The target is the cyclic di-GMP phosphodiesterase response regulator RpfG from a Thermoflexales bacterium.

Target sequence: MVDPISPSSQVQARILIVDDHPNTGFTLARILEGIRPPVEILIALNGQEALASVGAGVDILIVDYLMPDMTGLELIEQLRALPIRRPARTILISAHYSAELVELSQRVQVDDYLVKPVYPKQIRGLVEGVLCDLQSGKVKVATNESPADQGPSELNDAALEQIDVHEE

Starting minibinder sequence: MSPRVRRKYRKLLREIKDPKMRKFFFEFIKENFSKRKDFSDDELEEYLEAAKKSVDSVEFKKLYLNQ

The predicted pose of the binder on its target:
């Protein structure tokens, strides 16, 4: 399925942002909303809202460490105890750097630990990396893909950006 | 904050007409801006624009009124 010629409204990933600060989650959502391929962004203001919003699972969890009802690490542990698919990427954000928090994050196996305010390019890069990995997790056609996935200029029968989607 | 970014910040702040939303924007930027000085001007302007879109959004206002 190649989308270089048609804008796809198909969502490629679900992102849950959990932060109790009124503006942080929405600001991050605005930073991420232009990402391609398109993503669904869910925002929760606390751990309980996040647990209620996760449904069958999310692909990327971005969670603040300090929240009024539980820490972000506690939320991650509770989500992992649910019978749902686990996020491909778990990103902890925090208002301050702490070597103790880094150590706790590693013990909980958080994928990334970022200090607020989060750099726009950094968070977009992390999300884009997950989207790339998710596409690779769908069996790729064994083609020598050209670097021009988007509307390649090879208009002959040698258009090699062919990709199939194969359910494993 | 560079003079370019400060002018952008002031412009965005003036564009927010609702006093309550102006307060949310002001406090959010003050808290985050004063703690970090390693953003480039482009990144900081992008952050400012995103924060402004946030407080202008129906979703943010609706959530605030709900809770």
């Amino acid at each position: 399925m190649v989308d270089p010629i048609s804008p796809s409204s198909q969502v490629q990933a679900r992102i849950l942002i959990v932060d109790d600060h009124p503006n942080t989650g929405f600001t991050l959502a605005r930073i991420l909303e232009g990402i391609r391929p398109p993503v669904e962004i869910l925002i929760a203001l606390n751990g309980q809202e996040a647990l209620a919003s996760v449904g069958a699972g999310v692909d990327i969890l971005i969670v603040d460490y300090l929240m009024p009802d539980m820490t972000g690490l506690e939320l991650i542990e509770q989500l992992r105890a649910l019978p749902i698919r686990r996020p491909a990427r778990t990103i902890l954000i925090s208002a301050h750097y702490s070597a103790e928090l880094v150590e706790l994050s590693q013990r909980v196996q958080v994928d990334d630990y970022l200090v607020k305010p989060v750099y726009p390019k950094q968070i977009r890069g992390l999300v884009e990396g997950v989207l790339c990995d998710l596409q690779s997790g769908k069996v790729k056609v064994a083609t020598n893909e050209s670097p021009a996935d988007q509307g390649p200029s090879e208009l002959n029968d040698a258009a090699l950006e062919q990709i199939d989607v194969h359910e494993e | 904050m560079s003079p370019r970014v400060r002018r952008k910040y002031r412009k965005l702040l003036r564009e927010i007409k609702d006093p309550k939303m102006r307060k949310f924007f002001f406090e959010f930027i003050k808290e985050n801006f004063s703690k970090r000085k390693d953003f480039s001007d482009d990144e900081l302007e992008e952050y400012l624009e995103a924060a402004k879109k946030s407080v202008d959004s129906v979703e943010f206002k609706k959530l605030y009124l709900n809770q």

Every structure and outcome here is a computed prediction, not a laboratory measurement.

The first variant makes the substitution F39M in a binder loop, and it is predicted to be neutral. Phenylalanine rests against target P117 and Y119, and methionine reaches the same pair, while binder E43 gains a hydrogen bond to the backbone of target K121. A flexible nonpolar side chain apparently covers these rings about as well as an aromatic one. The starting design remains the parent, the best design so far, against which each new variant is compared.

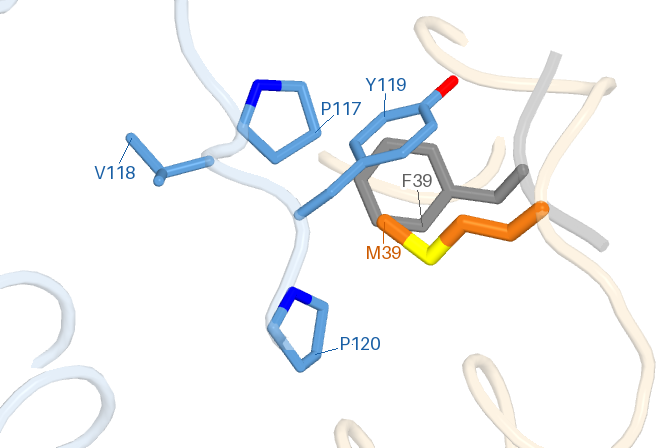
Binder F39M beside target P117, V118, Y119 and P120, with the old side chain in gray, the new one in orange and target residues in blue. The close-ups each come from a single predicted structure, whose polar contacts are dashed; the discussion ignores those that don't recur across predictions.

E46D, in helix 3 of the binder, leaves predicted binding essentially unchanged. Aspartate is one methylene shorter than glutamate, yet it keeps both the contact with target P120 and the salt bridge to target R124. Binder A50 and L63 pick up contacts with target R30 and P22, respectively, without a net benefit. Either acid seems able to span the gap, and E46 stays.

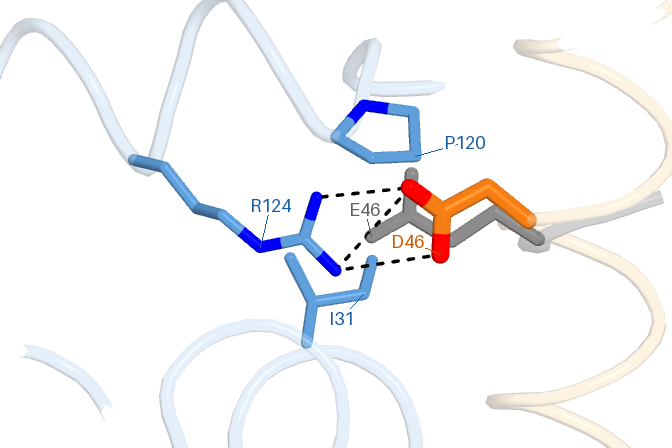
Binder E46D with target I31, P120 and R124.

S54G, further along helix 3, is predicted to improve binding. Serine hydrogen bonds to target N23 and lies against target F26, whereas glycine only grazes those residues and target R30. Target N23 now hydrogen bonds to the backbone of binder A51 and meets binder V55, although binder E59 loses its salt bridge to target R30. Glycine usually costs helix stability, but removing the side chain may let this helix settle more snugly around N23. This variant becomes the parent.

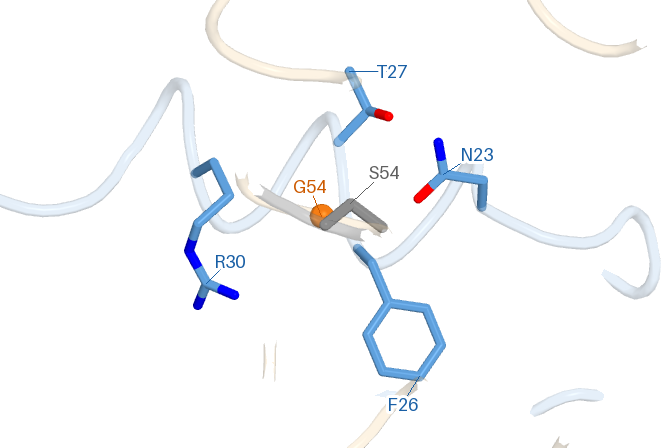
Binder S54G with target N23, F26, T27 and R30.

The loop substitution F39P is strongly disfavored by the calculation. In the parent, phenylalanine covers target P117 and Y119; with proline, the binder cannot be reliably placed on the target, so there are no new contacts to interpret. Since methionine is tolerated here, loss of the aromatic ring alone is an unlikely cause. Proline has little reach and restricts the backbone, which may distort the loop. F39 is retained.

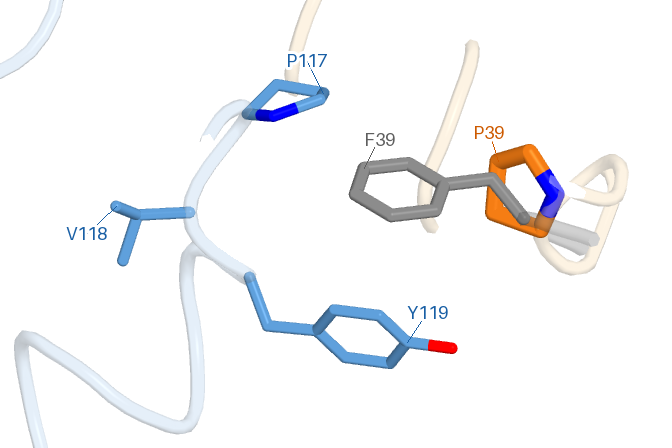
Binder F39P, with the variant laid onto the parent's pose, near target P117, V118 and Y119.

For F60L, in helix 4, the predicted effect is negative. Leucine touches target P22, N23 and F26 just as phenylalanine does, but the pose shifts. Binder F28 parts from target T27, and hydrogen bonds disappear between binder E31 and target H21 and between binder R36 and the backbone of target P117. A new contact from binder F24 to target N23 does not compensate. The larger ring may help set the angle of the whole binder, and the parent keeps it.

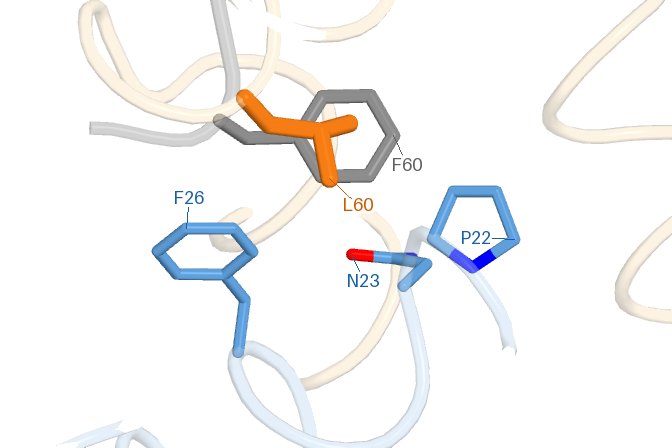
Binder F60L with target P22, N23 and F26.

N32Q, in helix 2, is predicted to boost binding. Both amides lie against target P117, so the contact changes are elsewhere. Binder F39 and E43 gain target P120, and binder A50 gains target R30, while binder F24 leaves target P22 and the hydrogen bond from binder A51 to target N23 lapses. The extra methylene may adjust the seating toward P120, though this mixed exchange offers only a partial explanation. Q32 is carried forward alongside G54.

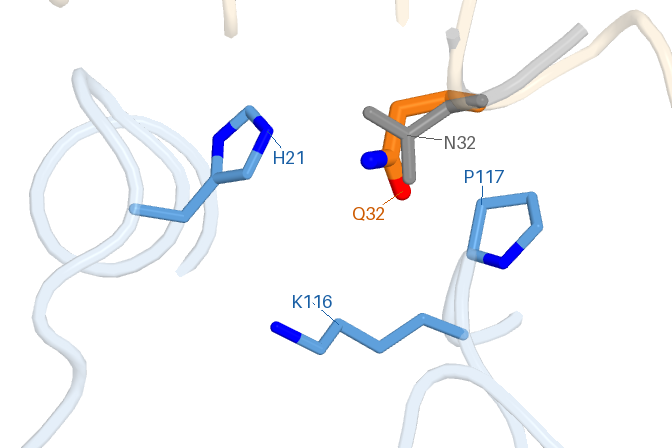
Binder N32Q with target H21, K116 and P117.

The calculation favors F24L, also in helix 2. Phenylalanine has no consistent partner on the target, whereas the leucine residue hydrogen bonds to target N23 through its backbone. Binder L63 also reaches target P22, and binder R36 loses touch with target Y119. Because the new bond comes from the main chain, the benefit plausibly reflects a smaller side chain allowing the helix to approach N23. L24 joins the parent.

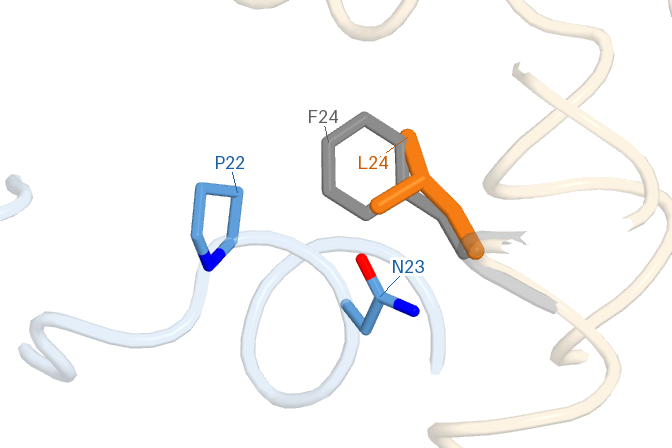
Binder F24L with target P22 and N23.

E43D, in helix 3, has no appreciable predicted effect. Glutamate sits against target P120, and aspartate keeps that contact while adding one with target K121. An acid near a lysine looks attractive, but no salt bridge appears, and the added contact seems to be worth little. The parent retains E43.

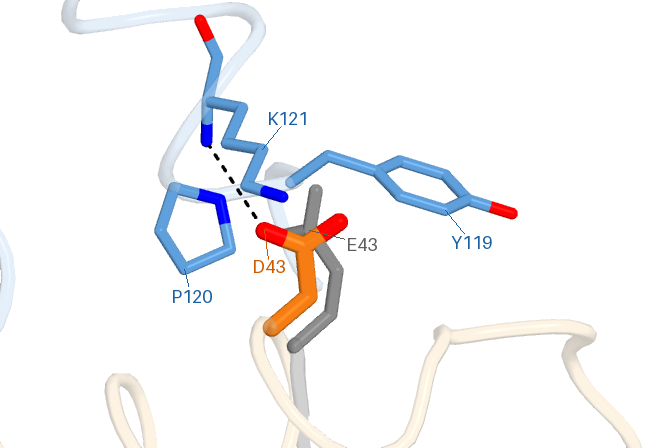
Binder E43D with target Y119, P120 and K121.

F39M, now made in the parent carrying L24, Q32 and G54, is again predicted to be neutral. Both side chains reach from the loop to target P117, Y119 and P120. The same result in two backgrounds supports the inference that this patch calls for nonpolar coverage and does not depend on aromatic stacking. The substitution is not adopted.

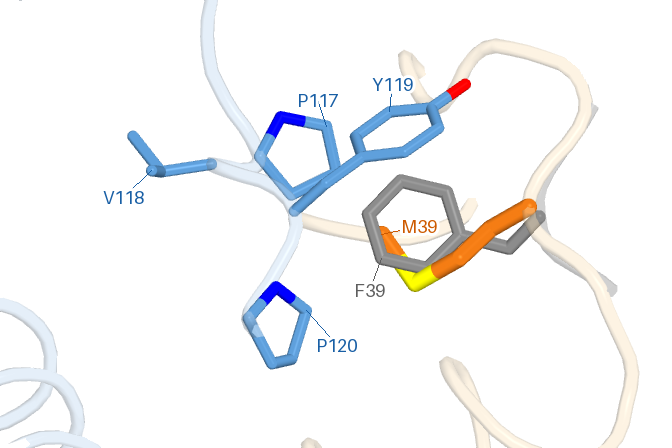
Binder F39M in the updated parent, with target P117, V118, Y119 and P120.

With E46Q, in helix 3, predicted binding stays about the same. Glutamine preserves the contact with target P120 but, lacking a charge, gives up the salt bridge to target R124. Taken with E46D, this suggests that neither the exact length nor the charge matters much here, perhaps because water competes with the ion pair. The parent is unchanged.

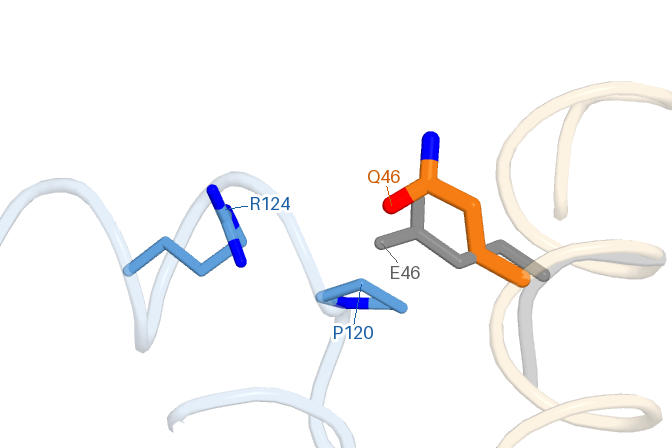
Binder E46Q with target P120 and R124.

R36F, in helix 2, is predicted to be beneficial. Arginine hydrogen bonds to the backbone of target K116 and leans on target P117; phenylalanine keeps only the proline contact. The pose shifts, bringing binder K35 onto P117 as binder F33 moves off it. Aromatic faces pair well with proline rings, and phenylalanine is easier to bury than a charged group, which may outweigh the lost hydrogen bond. This variant becomes the parent.

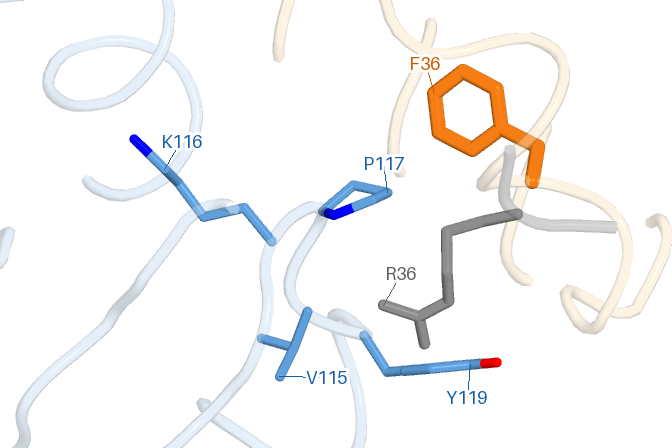
Binder R36F with target V115, K116, P117 and Y119.

Q32W, one turn back along helix 2, is predicted to impair binding. Glutamine in this parent only brushes target P117, while tryptophan spreads across target A95, K116 and P117. Meanwhile, binder E43 loses both its contact with target P120 and its hydrogen bond to the backbone of target K121. The indole may win local contact at the expense of the neighboring fit, so this position seems to welcome modest extra length but not great bulk. Q32 stays.

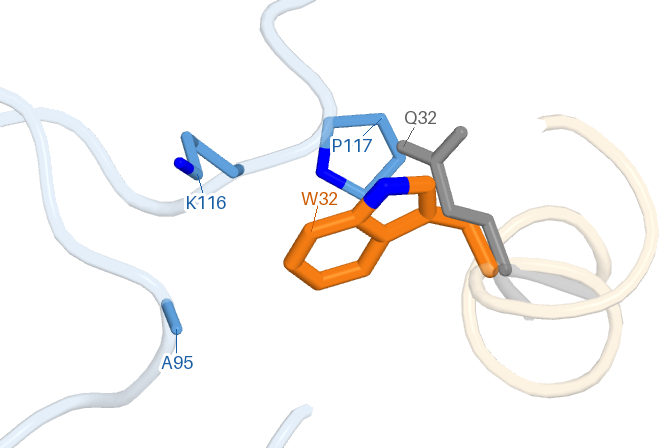
Binder Q32W, with the parent laid onto the new pose, near target A95, K116 and P117.

The predicted effect of E31Y, in helix 2, is negative. Glutamate makes marginal contact with target H21, and tyrosine trades that for a similarly faint one with target A95. Binder E43 again loses its hold on target P120 and the K121 backbone. The ring appears to find no useful surface to cover while disturbing the fit elsewhere, and the variant is dropped.

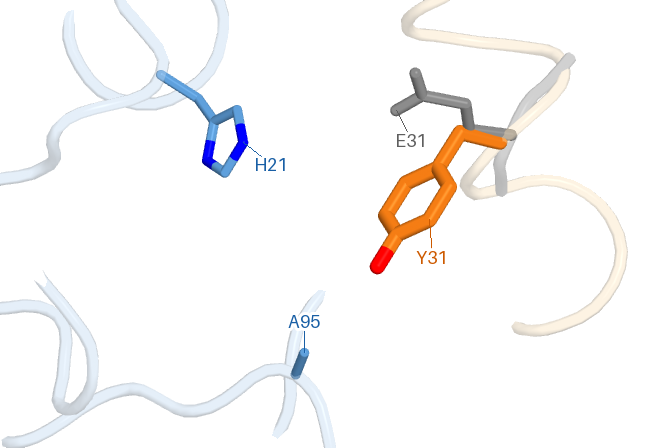
Binder E31Y with target H21 and A95.

K53W, in helix 3, is predicted to diminish binding sharply. Lysine and tryptophan both lie against target R30, and no other contacts change, so the contacts do not explain the loss. Tryptophan can stack favorably on arginine, but placing the two side by side clearly does not guarantee a computed gain. The parent keeps K53.

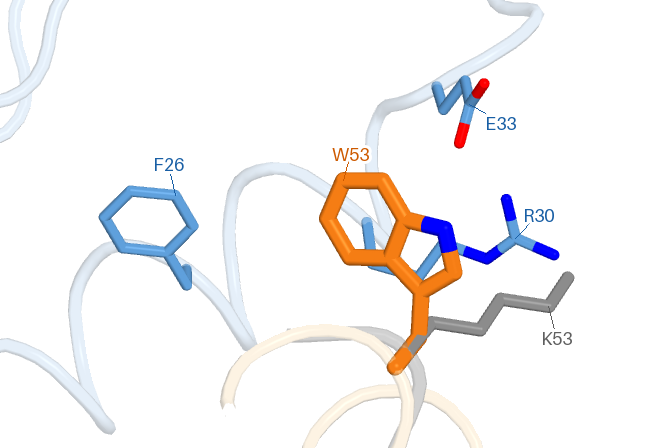
Binder K53W with target F26, R30 and E33.

F28W, in helix 2, is disfavored by the calculation. Phenylalanine fits against target H21, N23 and T24, whereas tryptophan keeps the latter two and loses the histidine. The larger ring thus reaches less of the patch, suggesting that shape counts for more here than added nonpolar area. The substitution is not carried forward.

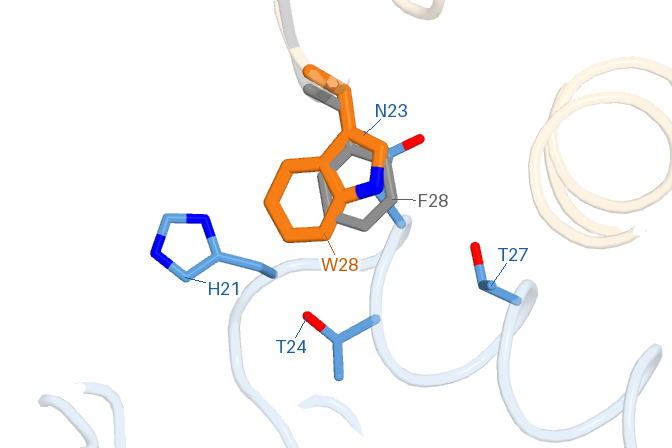
Binder F28W with target H21, N23, T24 and T27.

At the same position, F28M is predicted to be strongly deleterious. Methionine holds on to target N23 but loses H21 and T24, and binder E43 no longer hydrogen bonds to the backbone of target K121. Together with F28W, this points to a preference for a flat ring of phenylalanine's size. The exchange that is harmless at binder position 39 is costly here, and F28 remains.

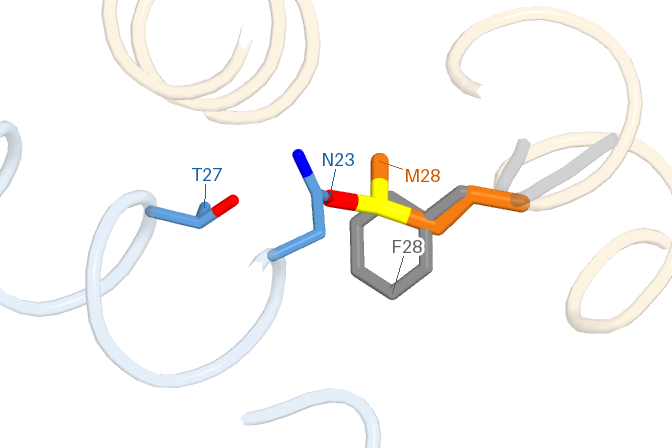
Binder F28M, with the parent laid onto the new pose, near target N23 and T27.

Y47Q, in helix 3, has a large negative predicted effect. Tyrosine spans target T27, P117 and P120, linking two stretches that lie far apart in the target sequence. With glutamine, no dependable bound arrangement emerges. A slimmer polar side chain probably cannot fill the space between those stretches, although this variant does not separate the role of the ring from that of its hydroxyl. Y47 is kept.

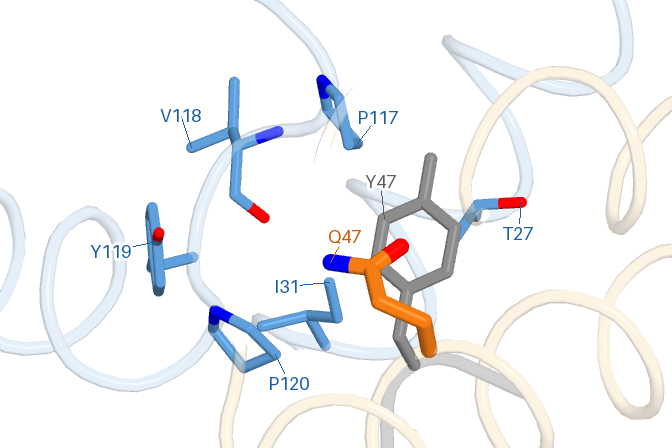
Binder Y47Q, with the variant laid onto the parent's pose, near target T27, I31, P117, V118, Y119 and P120.

E59I, in helix 4, is predicted to impair binding severely. Glutamate lies along target F26, but isoleucine makes no lasting contact with the target, and binder E43 loses target P120. Glutamate has no salt bridge in this parent, so its value may lie in its reach or in suiting a helix better than a beta-branched residue does. These modest contact changes only partly account for so large a loss. E59 stays.

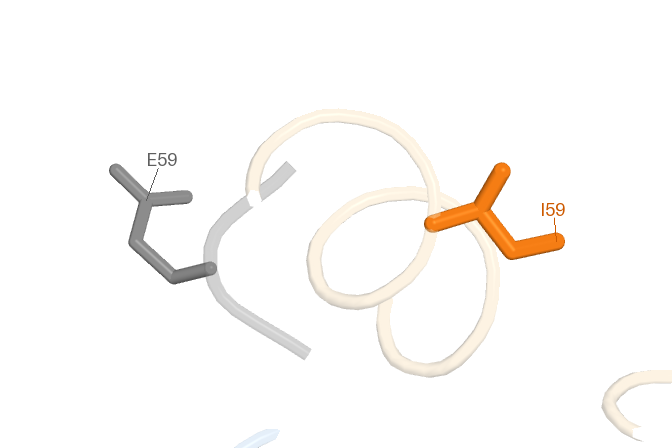
Binder E59I, with the parent laid onto the new pose and no target residue close enough to be drawn.

The loop substitution D38S is neither favored nor disfavored by the calculation. Aspartate only skims target Y119, while serine forms a hydrogen bond with it. That bond may simply replace one with water, leaving little net gain. The parent keeps D38.

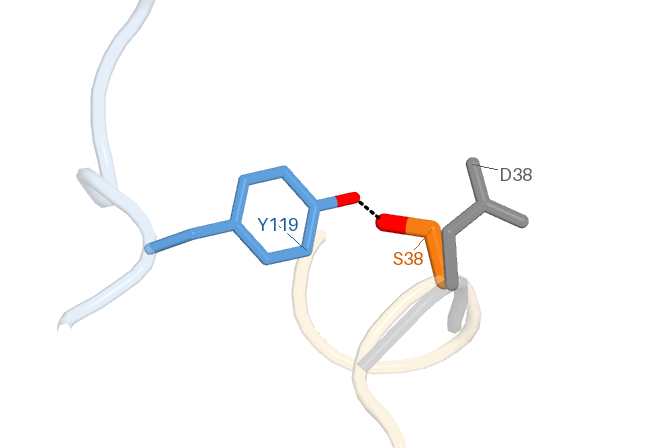
Binder D38S with target Y119.

The best design overall carries F24L, N32Q, R36F and S54G. It is strongly favored over the starting design by the calculation, and its interface is predicted with confidence.

Final sequence: MSPRVRRKYRKLLREIKDPKMRKLFFEFIKEQFSKFKDFSDDELEEYLEAAKKGVDSVEFKKLYLNQ

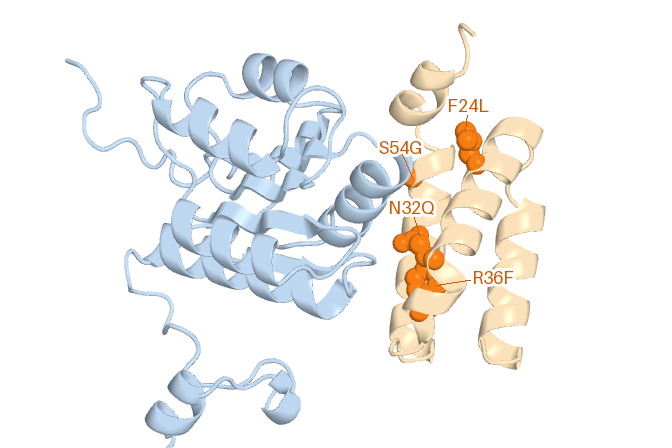
The whole final complex, with the target in pale blue, the binder in pale orange and the side chains that differ from the start as orange spheres.

The predictions favor a binder that covers two target patches, one running from H21 to I31 and the other around P117, Y119 and P120, with binder Y47 bridging them. On the first patch, they favor phenylalanine at binder position 28, against target H21, N23 and T24, and at position 60, against target P22, N23 and F26. They also prefer the long, flexible binder K53 and E59, beside target R30 and F26, to the replacements tried. Near target N23, less bulk helps: glycine over serine at binder position 54, and leucine over phenylalanine at 24.

On the second patch, the predictions favor nonpolar coverage, with phenylalanine at binder position 36 and either phenylalanine or methionine at 39, alongside glutamine at 32. The contacts of binder E43 with target P120 and the K121 backbone are worth watching, since several disfavored variants lose one or both, although aspartate is tolerated there. The salt bridge from binder position 46 appears dispensable, and an added hydrogen bond from 38 brings no clear gain.

The calculation argues against proline at binder position 39, tyrosine at 31, tryptophan at 28, 32 or 53, and isoleucine at 59. It also disfavors every nonaromatic replacement tried at 28, 47 and 60. Against this target, predicted gains seem to depend more on how the whole binder seats across both patches than on extra contacts made by any one side chain.